Design review of a nanobody against an unannotated Terrabacteria protein

The starting design was a nanobody of 119 residues, modelled with its CDR3 lying along the first strand of the target, an unannotated protein from the Terrabacteria group. All structures and binding effects described here were computed, not measured.

Target sequence, possibly one domain of the protein: MITVVPVTSNVARVYPFQVLLPANATGLDLDSKAQAEQVRSISVDRLGASIGEVPHALMEELDEALRLHLAL

Starting design: EVQLVESGGGVVQPGGSLRLSCAASGFSIRDYELYWYRQAAGIERELIASISTSGYATYVDSVKGRFTISRDNSENTMYLQMNSLRAEDTGLYYCAALLLTKEYILIYWGQGTLVTVSS

Numbering runs sequentially along each chain, with no antibody scheme. Binder Glu103, Ile105, Ile107 and Trp109 paired backbone to backbone with target Val7, Val5, Thr3 and Met1. Binder Leu100 sat against target Leu28 and the loop from Gly52 to Val54, whose Glu53 lay close to the like charge of binder Glu33. The nanobody's framework and CDR2 covered the target helix bearing His56, Met59, Asp63 and Arg67. Each candidate was made from the best design so far, called the template, and compared with it.

The first candidate carried S54A, at a CDR2 serine that only grazed target Glu53. The variant was expected to bind on par with the template. Alanine made no lasting contact, and neighbouring binder Thr53 lost a backbone hydrogen bond to target Glu53, which suggested that neither this bond nor the serine mattered much.

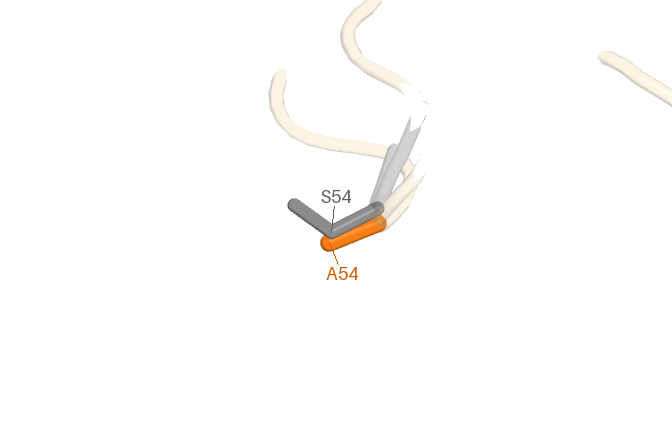
S54A, with the old side chain gray and the new one orange; target residues, blue in close-ups, are too distant to be drawn here. These views use one predicted model apiece and draw its polar contacts as dashes; the text follows the consensus of the predictions, so the two can differ.

S52K changed another CDR2 serine at the fringe of target Glu53. With this mutation, predicted binding stayed where it was. The lysine rested against the glutamate without forming a salt bridge, which may be why the complementary charge brought no gain.

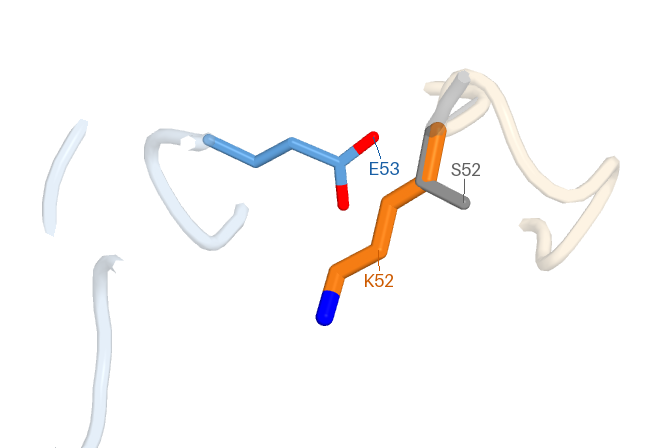
S52K, shown with target Glu53.

Y32N and I107L came together. Binder Tyr32, in CDR1, brushed target Leu47, while Ile107 paired through its backbone with target Thr3. In the model, this form performed on a par with the template. Asn32 had no steady partner. Leu107 kept the backbone bond and reached target Met59, but binder Leu98 lost its own contact with that methionine, so one contact may simply have replaced another.

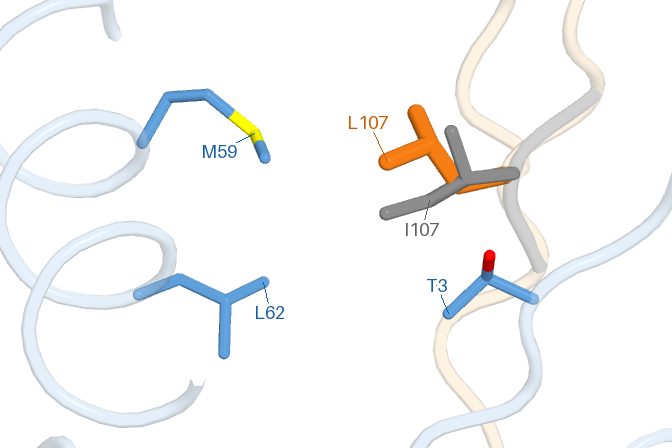
I107L, shown with target Thr3, Met59 and Leu62.

The next candidate combined T101F and I107N. Binder Thr101 had lightly touched target Val7, Leu28, Ala49 and Ile51, and Ile107 had its backbone bond to target Thr3. Computed binding was judged equivalent to the template's. The nanobody adopted a different pose, however, with Phe101 against target Ile2 and Val4 and the Asn107 backbone bonded to target Gly48. The tie therefore said little about either mutation in the original arrangement.

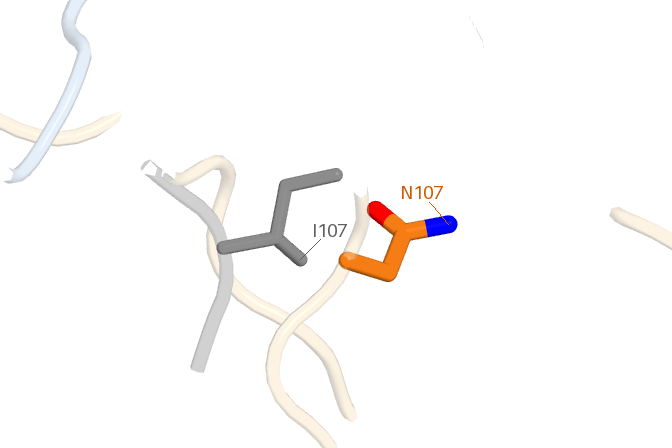
I107N, with the old binder laid onto the new pose and no target residue near enough to draw.

Y32M alone replaced the tyrosine that skimmed target Leu47. It was predicted to leave binding unchanged. Methionine found no stable contact, so a flexible hydrophobic side chain apparently offered no more here than tyrosine had.

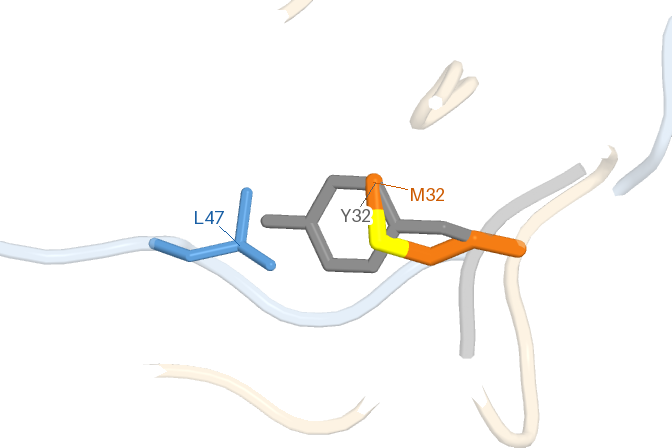
Y32M, shown with target Leu47.

L100S and Y108V altered two CDR3 side chains. Leu100 had nestled against target Leu28, Gly52, Glu53 and Val54, and Tyr108 against target Ile2 and Leu47. The variant was expected to bind far more weakly than the template, and it could not be placed reliably on the target. Shrinking both residues probably removed important nonpolar packing, though their shares could not be separated.

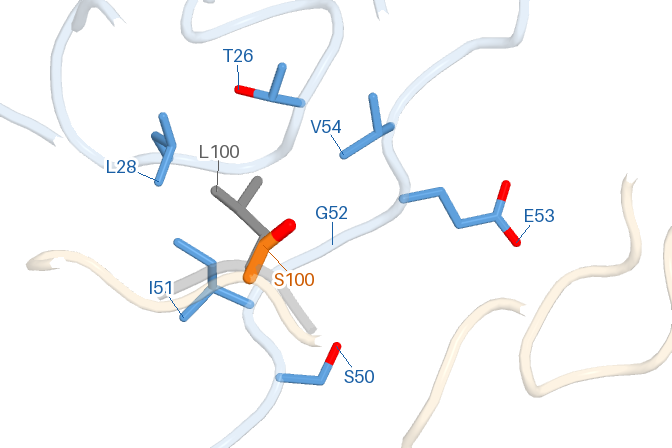
L100S, shown with target Thr26, Leu28 and Ser50 through Val54.

Y32L was paired with I105E. Binder Tyr32 lay at the edge of target Leu47, while Ile105 bonded to the backbone of target Val5 and leaned on target Val7 and Leu62. For this pair, predicted binding got far worse, and no dependable pose emerged. The likelier cause was the glutamate, since burying a charge among nonpolar side chains is costly, but neither mutation was tested alone.

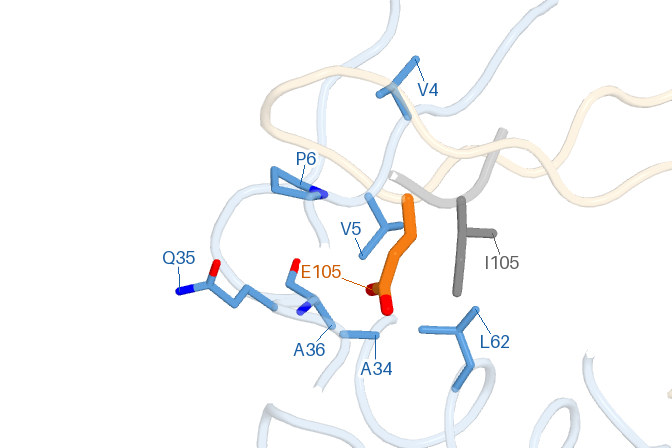
I105E, laid onto the earlier design's pose, with target residues including Val4, Val5, Pro6 and Leu62.

Y59F removed the hydroxyl from a CDR2 tyrosine that had no regular contact with the target. This form performed about as well as the template in the calculation. Phe59 also stayed clear of the target, and small shifts in contacts elsewhere had no evident net effect.

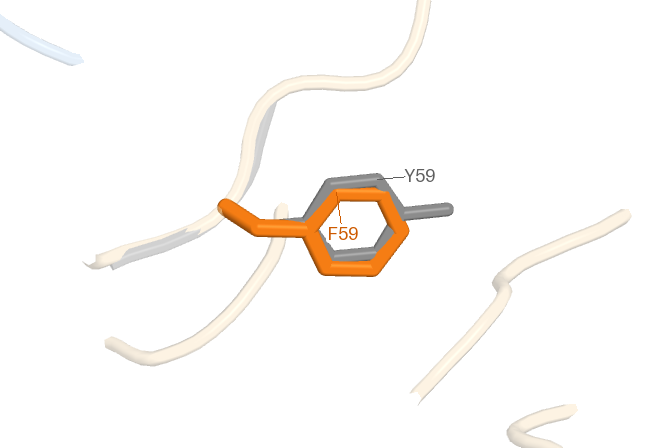
Y59F, with no target residue near enough to draw.

L99H and I105M were tried together. Binder Leu99 had lain along target Gly48, Ala49 and Ser50, and Ile105 against target Val7 and Leu62. Computed binding was judged worse than the template's, and the pose was too uncertain to read contacts from. Histidine is more polar than leucine, and methionine lacks the branching that suits isoleucine to a strand, so either could have contributed.

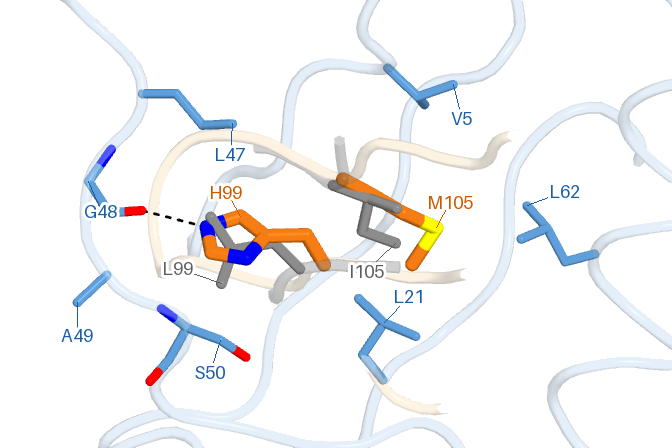
I105M and L99H, shown with target Val5, Leu21, Leu47 through Ser50, and Leu62.

E33S replaced the CDR1 glutamate that pressed against target Glu53 and Val54 and hydrogen bonded to the Val54 backbone. The mutation was predicted to leave the nanobody no better or worse a binder. Serine scarcely reached either residue, so relief from charge repulsion may have been offset by the lost packing and hydrogen bond. The starting design remained the template.

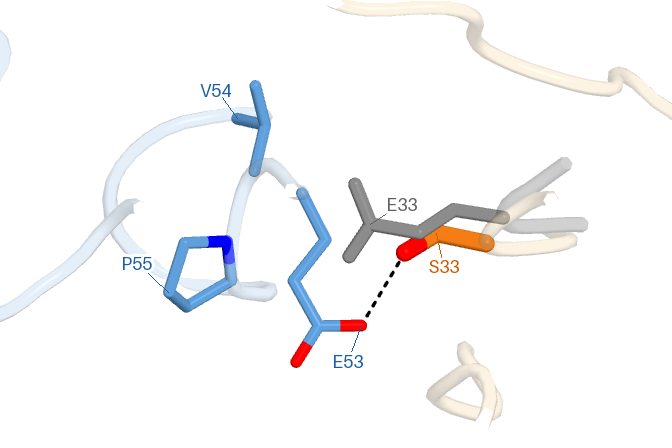
E33S, shown with target Glu53, Val54 and Pro55.

Y32F took the hydroxyl off the tyrosine that made glancing contact with target Leu47. The variant was expected to bind more strongly than the template, and it became the new template. Phe32 settled against target Leu47, as did binder Leu99, and binder Thr101 met target Gly48, although backbone hydrogen bonds from binder Thr53 and Leu100 were lost. A wholly nonpolar ring seemed to complete a small hydrophobic cluster in a way that tyrosine, asparagine and methionine had not.

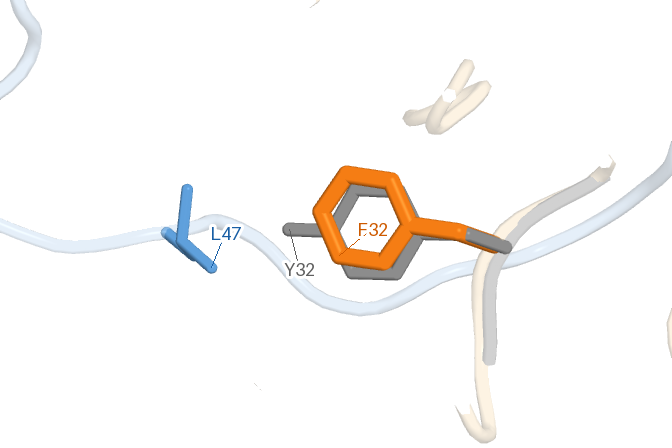
Y32F, shown with target Leu47.

Y35L and L99A were made on the template carrying Phe32. Binder Tyr35 had hydrogen bonded to the backbone of target Val54 and touched target Met59, while Leu99 lay against target Leu47 and Ser50. With these mutations, modelled binding got worse. Leu35 kept the methionine contact but could not supply the hydrogen bond, and Ala99 no longer reached target Leu47. Either loss might explain the decline, which came despite contacts gained by binder Arg45 and Leu100.

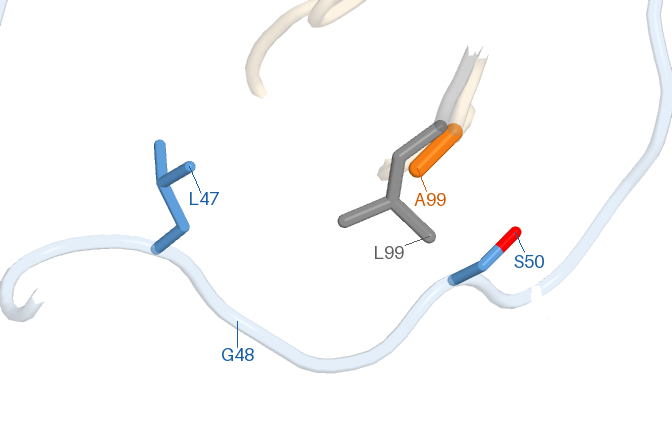
L99A, shown with target Leu47, Gly48 and Ser50.

E33D and Y56R followed. Binder Glu33 sat against target Glu53 and Val54, whereas Tyr56, in CDR2, had no persistent target contact. This form was predicted to perform better than the template, and both mutations were carried forward alongside Phe32. Arg56 formed a salt bridge with target Glu53. The shorter Asp33 kept the hydrogen bond to target Val54 but stopped packing against it, and its charge remained near target Glu53. Binder Leu106 also gained contact with target Ile2 and Val4. The salt bridge was a plausible source of the gain, but no candidate isolated it.

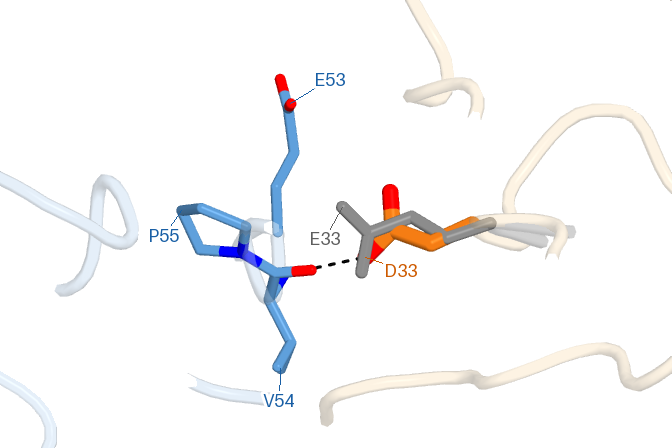
E33D, shown with target Glu53, Val54 and Pro55.

F32R put a charged side chain in place of the ring resting on target Leu47. Its computed binding was judged far worse than the template's. Arg32 hydrogen bonded to the backbone of target Gly48, but neither it nor binder Leu99 held on to target Leu47, and binder Leu100 drew away from target Val54. The polar bond was apparently a poor exchange for hydrophobic packing.

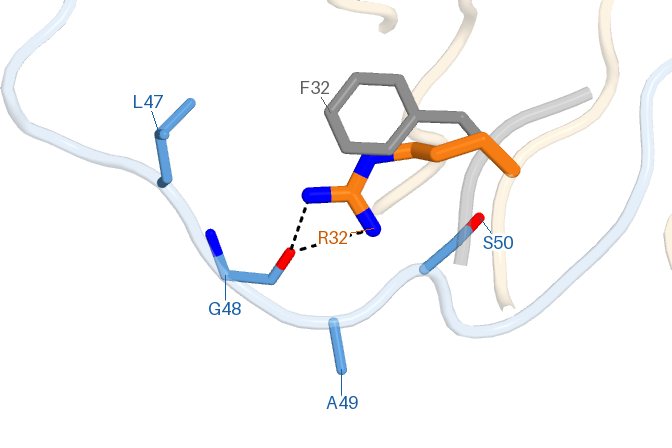
F32R, shown with target Leu47, Gly48, Ala49 and Ser50.

F32Y restored the original tyrosine at the position covering target Leu47, now with Asp33 and Arg56 present. It was predicted to make the nanobody a far poorer binder than the template. Tyr32 kept no steady contact, and binder Leu99, Thr101 and Leu106 lost their respective contacts with target Leu47, Ala49 and Val4. This supported the idea that the hydroxyl disfavors the cluster, although the contacts did not clearly explain why the loss exceeded the earlier gain from Y32F.

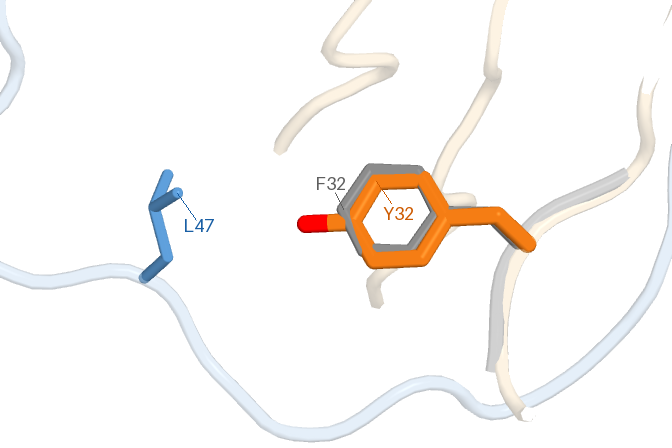
F32Y, shown with target Leu47.

L100N replaced the leucine lying against target Leu28 and Gly52 through Val54 with a polar residue of similar size. Here predicted binding got far worse, and the model found no convincing placement. As a single mutation it tied the loss to position 100, and together with the earlier serine candidate it suggested that this site needs a nonpolar side chain.

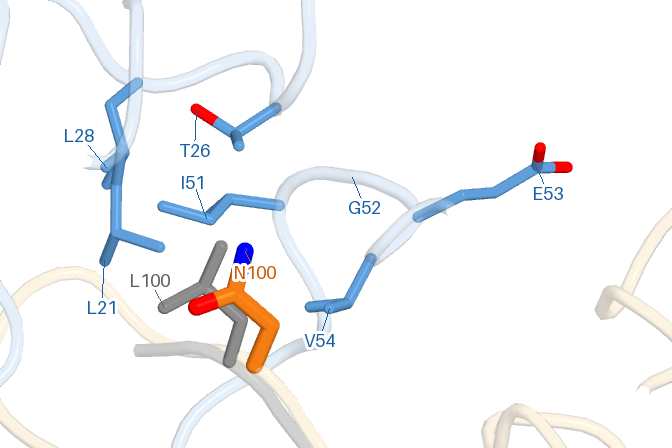
L100N, shown with target Leu21, Thr26, Leu28 and Ile51 through Val54.

The best design overall carried Y32F, E33D and Y56R. It was predicted to bind far better than the starting design, with moderate confidence in the modelled interface.

Final design: EVQLVESGGGVVQPGGSLRLSCAASGFSIRDFDLYWYRQAAGIERELIASISTSGRATYVDSVKGRFTISRDNSENTMYLQMNSLRAEDTGLYYCAALLLTKEYILIYWGQGTLVTVSS

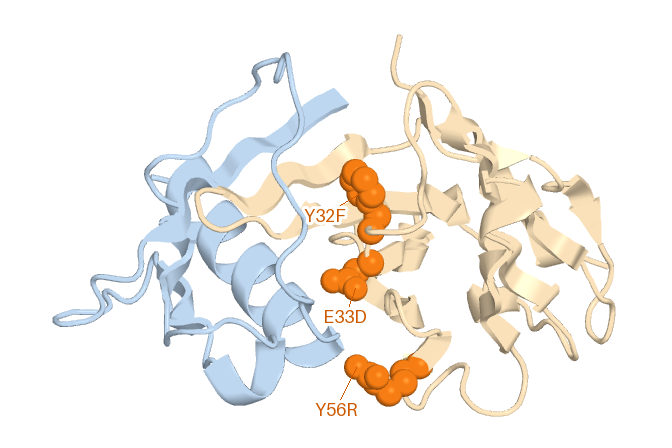
The whole final complex, with the target pale blue, the binder pale orange and the side chains that differ from the start as orange spheres.

For this target, the predictions favor a CDR3 that pairs with the first strand through the backbone of binder positions 103, 105, 107 and 109, supported by hydrophobic side chains. The clearest preferences are leucine at binder position 100, against target Leu28 and Val54, and phenylalanine at 32, against target Leu47. Evidence from paired mutations also favors keeping binder Ile105 against target Val7 and Leu62, Leu99 beside the phenylalanine, and Tyr35 for its hydrogen bond. Around target Glu53, the favored combination is binder Asp33 with a salt-bridging Arg56, while the changes tried at binder positions 52, 54 and 59 made little predicted difference. The predictions argue against polar residues at 100 and against arginine or tyrosine at 32. Less directly, they also disfavor a negative charge at 105, small or polar residues at 99, and trimming the tyrosines at 35 and 108.